Q: A tyrosine in a loop of a MoaF-like domain-containing protein from Pseudomonadota lies amid the site modelled for this nanobody. How do the nanobody's variants compare?

Target: MENQSPDTKPLFAGRSFRVDYEGLSAHNCYAEDGATIRYEIVSGPYAGASGEARCLWQQVGDGVYAISWQEADGATVVHLDDFVRGRSRAFFTAADLSFYRMVGALTALPE

Starting nanobody: EVQLLESGGGEVQPGGSLRLSCAASGFTISDYYVSWYRQAPGKQREWVSTINPSGTIVYAESVKGRFTISRDNAKNTLYLQMSSLRAEDTAVYYCATSKRRRPSSFFIAKVYWGQGTLVTVKP

This is the structural model for those sequences.
């Protein structure tokens, strides 16, 4: 799966967002072209963890994106993010094959 | 076998200070994310602070500026120095670890808990 045309920017490009899942909150910061995420966990047992990955995205509805990446340990992350309704649904397969599904609030962060 | 044993709780007047300790065994605390949580009567357990292997520290907004997390690696012990205590800080305090060295953006890993130590701030 490839990103859409390089001349088409997704709504999240160059912006930062807070996601609030049960027991975990994170700040997701997207590069200007939307192809890199830098994340920081801001609460919970992994507070202070951060990472950076090249992400792939596809618009799947009005303001709704599938955004995915693979982490350095081989874990895979898929987000279905609705930037209009402010909802995030994430699917995470850890390197040990544990599978997690999360739903939570998606909120734009001030610049 | 992971064990976490909290101590140092007690009664204190508003504005007072306490230092909590968490003796860890079965793992090396400097290699993992280790945290303090608290639970007030009738409330859900609330995250307080985390320190990671590199020494990065994060606090919940409600305790920022009043609480300090630290560790003594030689004693394998986590600390929470609490100051400027208020009645709303009354809770059972727990230390916790997930025993994962390399977290992802995800939380649902098993969390190991201590038995807790009670802190009571008098009204």
């Amino acid at each position: 799966m490839e990103n859409q045309s390089p001349d088409t920017k997704p709504l999240f490009a160059g912006r930062s967002f807070r996601v609030d899942y049960e027991g975990l909150s994170a700040h997701n910061c997207y590069a200007e072209d939307g192809a890199t995420i830098r994340y920081e966990i801001v609460s919970g047992p992994y507070a202070g963890a951060s990472g950076e990955a090249r992400c792939l995205w596809q618009q799947v509805g009005d303001g709704v994106y599938a955004i995915s990446w693979q982490e350095a340990d081989g874990a895979t992350v898929v987000h279905l993010d609705d930037f209009v309704r402010g909802r995030s649904r994430a699917f995470f397969t850890a390197a040990d094959l544990s599978f997690y599904r999360m739903v939570g609030a998606l909120t734009a962060l001030p610049e | 076998e992971v064990q976490l044993l909290e101590s140092g709780g007690g009664e204190v007047q508003p504005g007072g200070s306490l230092r909590l300790s968490c003796a860890a065994s079965g793992f090396t605390i400097s290699d993992y994310y280790v945290s303090w949580y608290r639970q007030a009567p009738g409330k859900q357990r609330e995250w307080v602070s985390t320190i990671n292997p590199s020494g990065t520290i994060v606090y919940a907004e409600s305790v920022k500026g009043r609480f300090t997390i630290s560790r003594d690696n030689a004693k394998n012990t986590l600390y929470l120095q609490m100051s400027s205590l208020r009645a709303e800080d009354t809770a059972v305090y727990y230390c916790a670890t997930s025993k994962r060295r390399r977290p992802s953006s995800f939380f649902i890993a098993k969390v190991y808990w201590g038995q807790g130590t009670l802190v009571t701030v008098k009204p």

A: The structures and outcomes all come from prediction, with no binding measurements behind them. Numbering runs sequentially along each chain, without an antibody scheme, which makes that tyrosine Y46. Binder residues Y33, W47, T50, V58, S98 and P103 gather around its stretch of the target, S43 to A49, while CDR3 residues 104 to 106 reach the target's strands. Each step mutates the working design, the best variant so far.

Q: What does P103M do in CDR3?

A: It is predicted to weaken binding. Proline rests against target Y46 and A49, while the methionine variant cannot be placed reliably, so its contacts are unknown. P103 stays.

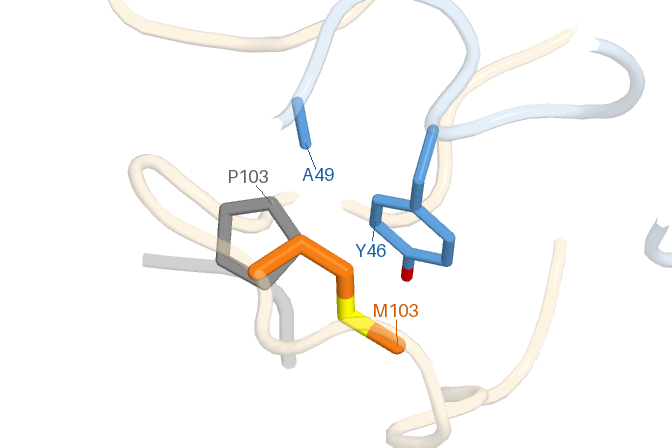
P103M beside target Y46 and A49, with the old side chain gray, the new one orange and target residues blue. The close-ups each come from a single predicted structure, whose polar contacts are dashed; only those that persist from model to model count as bonds in the text.

Q: And V58W, in CDR2?

A: The predicted effect is strongly negative. Valine meets target A47, and tryptophan leaves no dependable pose, perhaps because its bulk does not fit beside the loop.

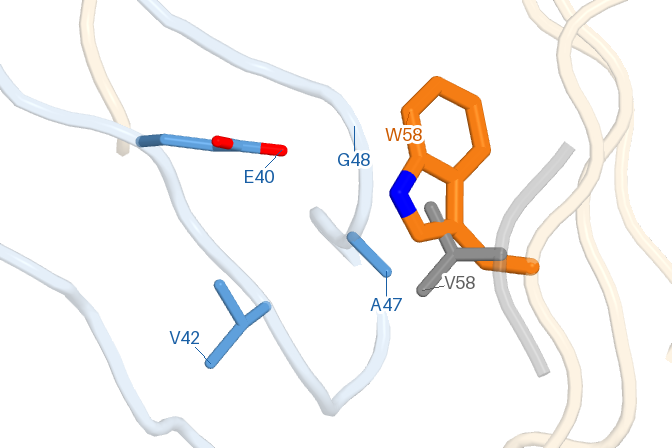
V58W with target E40, V42, A47 and G48.

Q: How does Y33M in CDR1 fare?

A: It is predicted to be very damaging. The tyrosine lies against target P45, Y46 and A49. With methionine the pose is uncertain; a flexible chain may be a poor substitute for a flat ring.

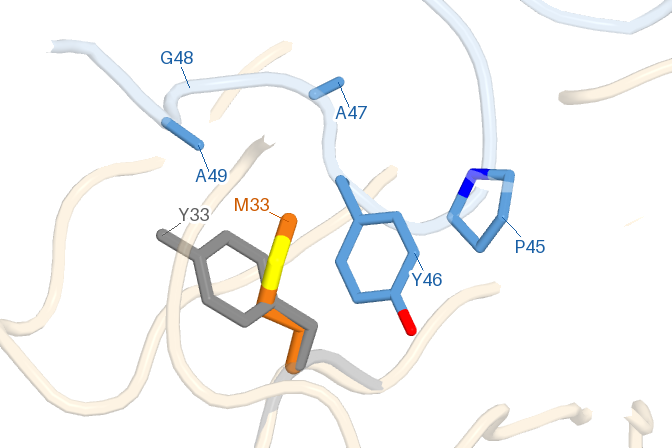
Y33M laid onto the earlier pose, with target P45 through A49.

Q: What about S98P in CDR3?

A: This mutation is predicted to be advantageous and enters the working design. Serine touches and hydrogen-bonds to target Y46. Proline gives up that bond but contacts both P45 and Y46, and the backbone of binder R100 gains a hydrogen bond to Y46. Proline's rigid ring may help shape CDR3 around the target loop.

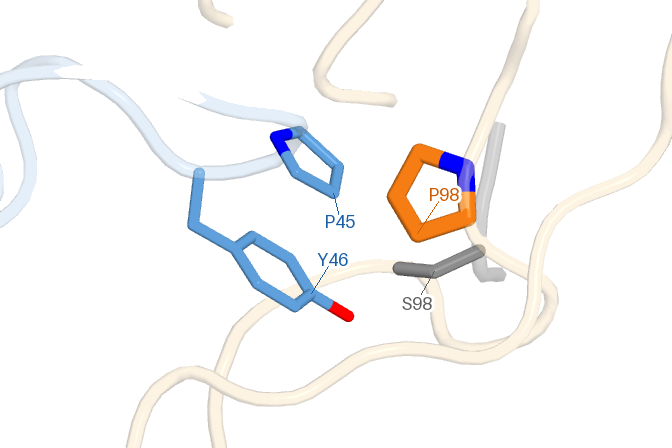
S98P with target P45 and Y46.

Q: Suppose S35R in CDR1 comes with V58A?

A: Together they are predicted to weaken binding greatly. S35 only grazes target G44 and P45, V58 meets A47, and the variant has no reliable pose. Arginine might crowd the loop, or alanine might leave a gap; this step cannot separate them.

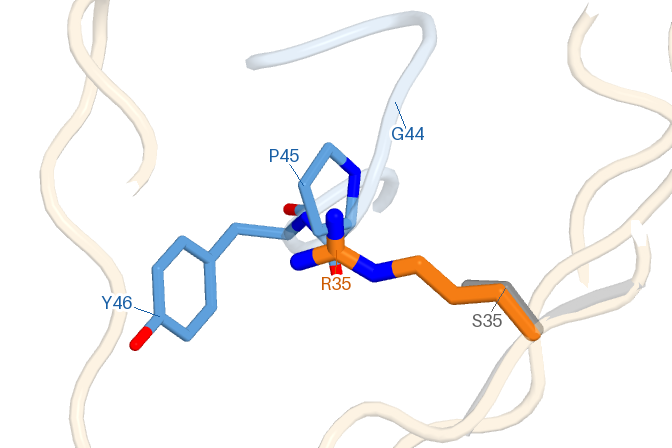
S35R laid onto the earlier pose, with target G44, P45 and Y46.

Q: What happens with F107V in CDR3?

A: It is predicted to be tolerated, without gain, so F107 stays. Phenylalanine contacts target Y46, whereas valine contacts F92 and Y100. One nonpolar contact may compensate for another.

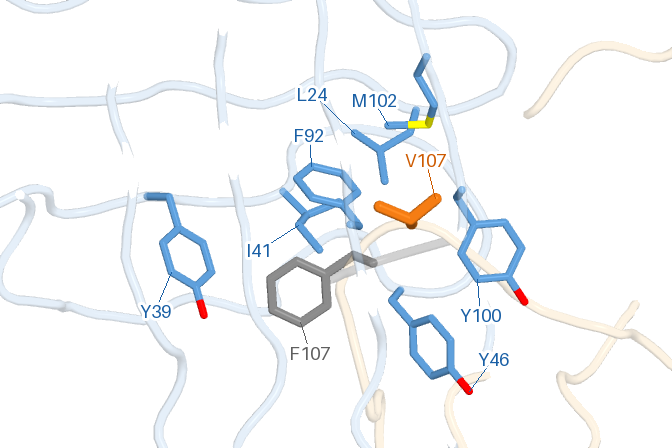
F107V among target residues including Y46, F92 and Y100.

Q: And T56V in CDR2 with S105V in CDR3?

A: The predicted effect is neutral, and neither is kept. Position 56 skims target G48 either way. S105 now only brushes target Y39 and E71; valine settles against Y39, but binder F106 loses its contact with target F92.

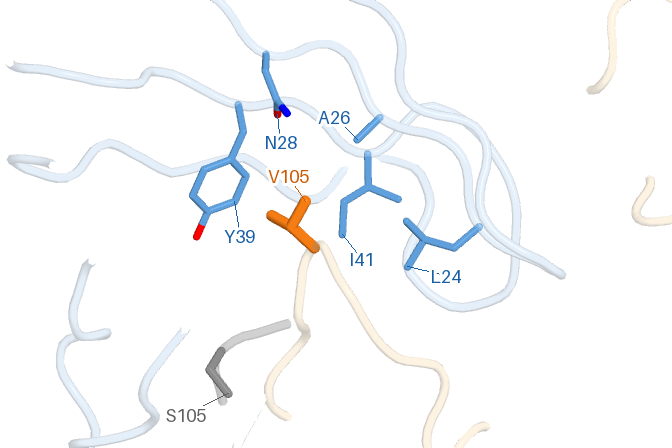
S105V near target Y39 and I41, with the old binder laid onto the new pose.

Q: What does Y33W do?

A: It is predicted to weaken binding sharply. Tryptophan keeps target Y46 and A49 but loses P45. That loss alone hardly explains so large an effect, though being aromatic is apparently not enough here.

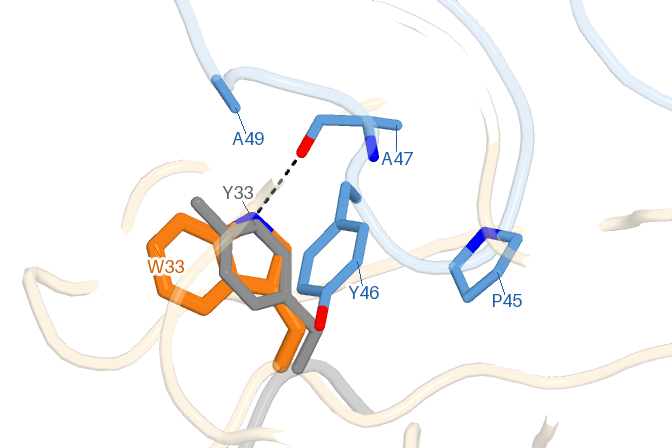
Y33W with target P45, Y46, A47 and A49.

Q: How about F107G with A109P, both in CDR3?

A: The pair is predicted to be tolerated, leaving the working design unchanged. Glycine trades the ring's packing against target Y46 for faint contact with L24, Y46 and F92. Proline presses against P45 and Y46, where alanine only grazes Y46, so the mutations may offset each other. Binder F106 also loses target L24.

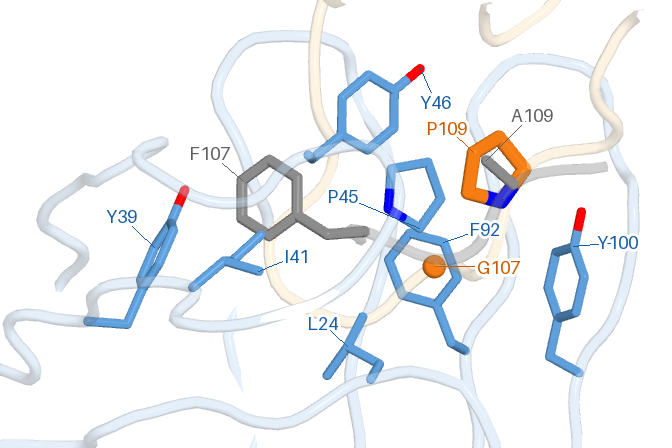
F107G and A109P among target residues including L24, P45, Y46 and F92.

Q: And Y33R?

A: A strongly negative effect is predicted. The variant cannot be positioned with confidence. A flexible, charged side chain probably suits the largely nonpolar patch of target P45, Y46 and A49 less well than tyrosine does.

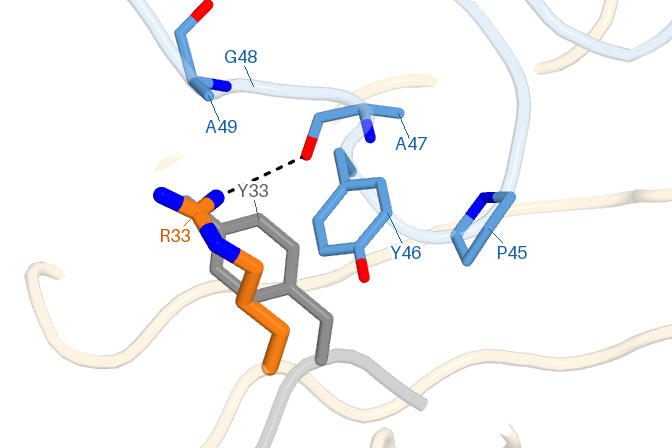
Y33R with target P45 through A49.

Q: What follows from R100K in CDR3?

A: Predicted binding is about the same, so R100 stays. Lysine, also positive, preserves the salt bridge to target D96 and the backbone hydrogen bond to Y46, though binder P98 loses touch with target P45.

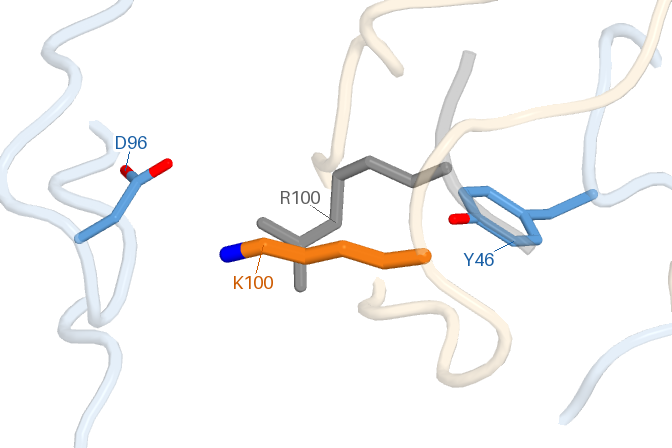
R100K with target Y46 and D96.

Q: And R100V together with S105Y?

A: They are predicted to be tolerated, but are not carried forward. Valine leans on target Y46, giving up the D96 salt bridge and the backbone bond to Y46, while binder A109 gains such a bond. Tyrosine, unlike the lightly engaged serine, spreads across target A26, N28, Y39, W69 and H79, hydrogen-bonding to N28 and, through its backbone, Y39. Gains and losses may cancel.

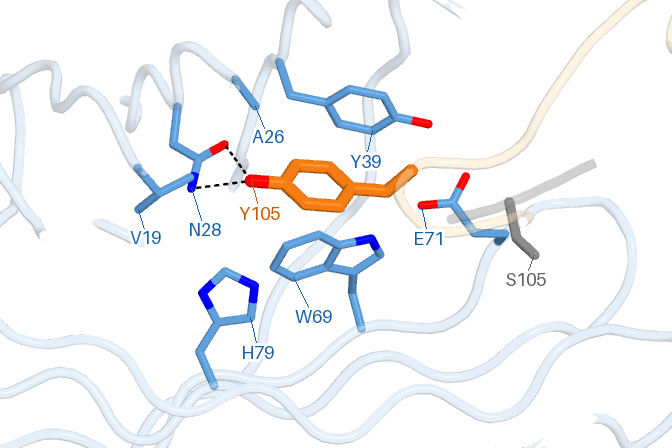
S105Y near target N28, Y39, W69 and H79, with the old binder laid onto the new pose.

Q: What about S105I?

A: The predicted effect is neutral, and serine remains. Isoleucine replaces glancing contacts at target Y39 and E71 with packing against Y39 and I41. Extra nonpolar contact here seems to bring little.

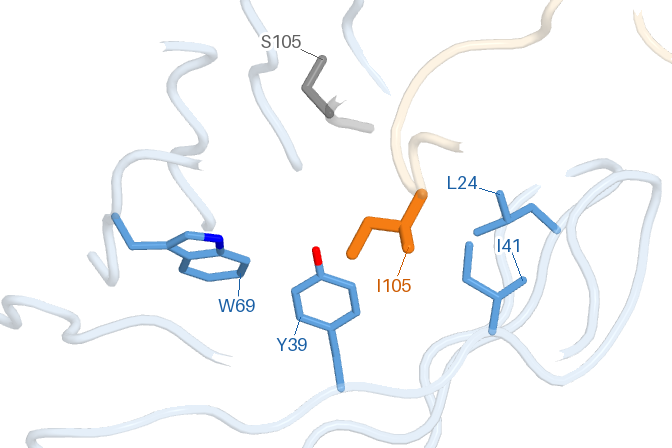
S105I near target Y39 and I41, with the old binder laid onto the new pose.

Q: How do P103H and F107G fare together?

A: They are predicted to strengthen binding, and both join the working design. Histidine retains proline's contacts with target Y46 and A49, and its polar ring adds packing and a hydrogen bond to Y39. Glycine gives up close contact with Y46, only skimming it and L24, I41 and P45. Binder S105 gains a hydrogen bond to target W69, while R100 loses its salt bridge to target D96. Removing phenylalanine may let CDR3 resettle, but neither mutation can be credited alone.

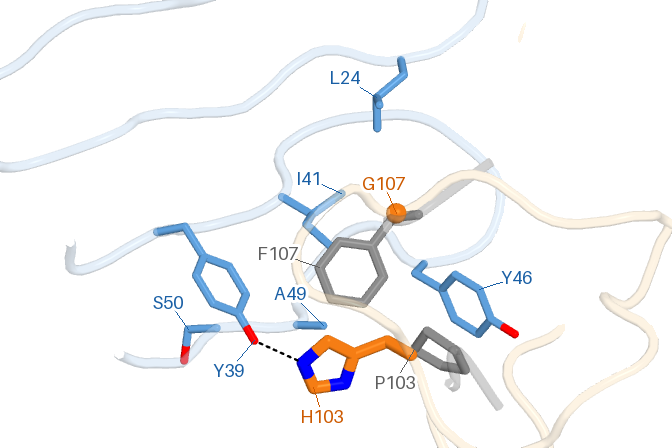
P103H and F107G among target residues including Y39, Y46 and A49.

Q: What does S105Y do in this background?

A: Here it is predicted to be damaging. Serine now sits against target Y39 and W69 and hydrogen-bonds to W69 and E71, with its backbone also bonding to E71. Tyrosine touches those residues but loses the bonds. That may explain the contrast with the earlier paired step, where serine has little to lose.

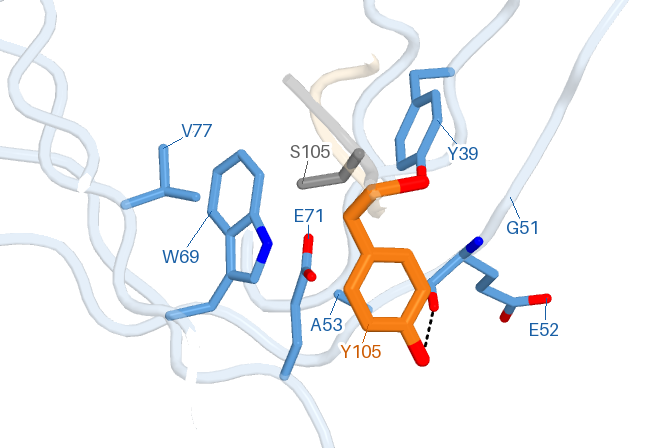
S105Y among target residues including Y39, W69 and E71.

Q: And F106V, next door in CDR3?

A: The predicted effect is positive, so the working design takes V106. Phenylalanine contacts target Y21, L24, V77, A90, F92 and M102; valine keeps only V77, F92 and M102. However, binder S105 gains packing against target E71, and binder A109 against target P45. A smaller hydrophobic residue may let its neighbours sit closer.

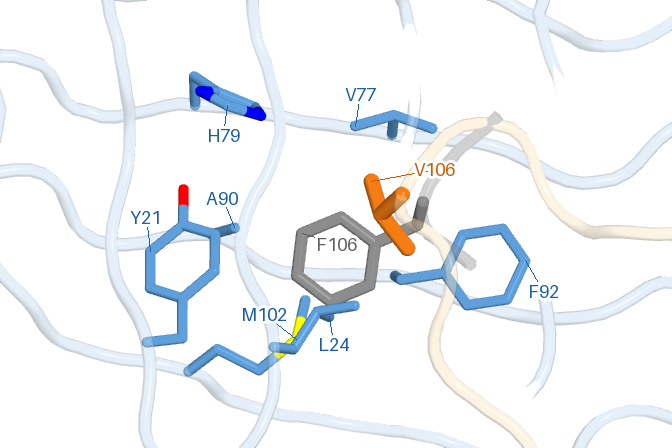
F106V among target residues including V77, F92 and M102.

Q: What about V106Y?

A: It is predicted to weaken binding. Tyrosine keeps target V77 but leaves F92 and M102 for A26, Y39, W69 and H79, adding a hydrogen bond to N28. Binder S105 picks up target F92, but binder R100 and R102 lose their backbone bonds to target Y46, and R100 loses a salt bridge to target D73. The larger ring may displace CDR3.

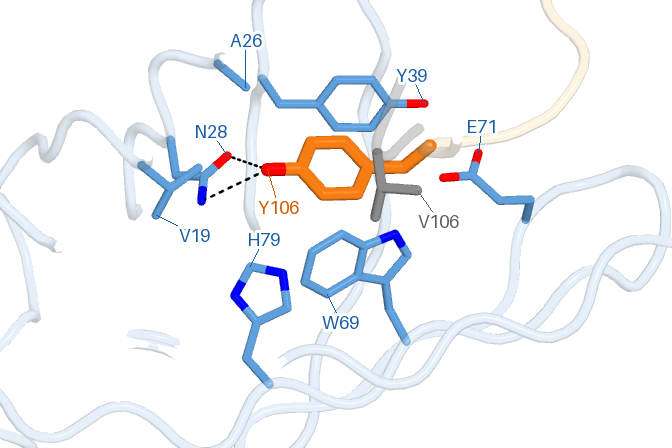
V106Y among target residues including N28, Y39, W69 and H79.

Q: And Y33L?

A: Leucine is predicted to be highly damaging. Y33 lies against target Y46 and A49 in the working design, and the variant has no trustworthy pose. Hydrophobicity alone seems unable to replace tyrosine's shape.

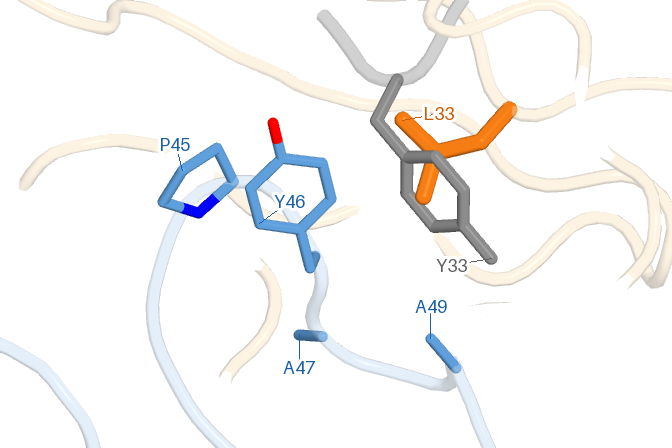
Y33L with target P45, Y46, A47 and A49.

Q: Which design ranks highest overall?

A: The one carrying S98P, P103H, F106V and F107G. Its modelled interface is confident, and the combined predicted effect is strongly positive relative to the start.

Final nanobody: EVQLLESGGGEVQPGGSLRLSCAASGFTISDYYVSWYRQAPGKQREWVSTINPSGTIVYAESVKGRFTISRDNAKNTLYLQMSSLRAEDTAVYYCATPKRRRHSSVGIAKVYWGQGTLVTVKP

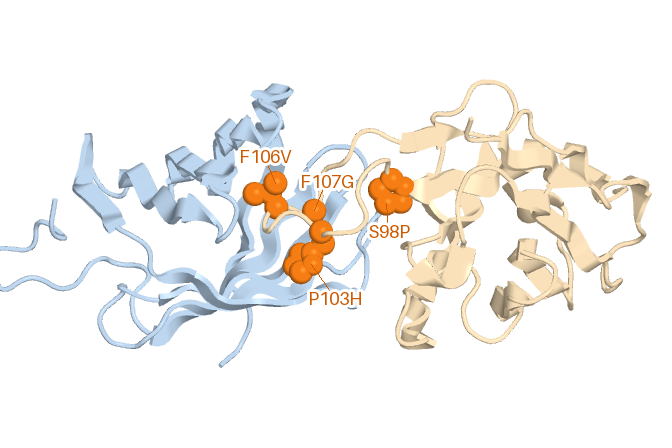
The whole final complex, with the target pale blue, the binder pale orange and side chains that differ from the start as orange spheres.

Q: So what does this target want from a binder?

A: The predictions favor a close fit around the target's Y46 loop. On the binder, that means tyrosine at 33, proline at 98 and valine retained at 58. W47 and T50 hydrogen-bond to the backbone of target G44, and the binder's backbone at 100 and 102 bonds to Y46.

Along the target's strands, they favor histidine at 103 against Y39, paired with glycine at 107; a small, hydrogen-bonding serine at 105 for W69 and E71; and a compact hydrophobic residue at 106 for V77, F92 and M102. Binder I108 also covers target F92, Y100 and M102.

They disfavor methionine, tryptophan, arginine or leucine at 33, tryptophan at 58, S35R combined with V58A, and methionine at 103. Once CDR3 has its hydrogen bonds in place, they also disfavor tyrosine at 105 or 106, even where it reaches more of the target.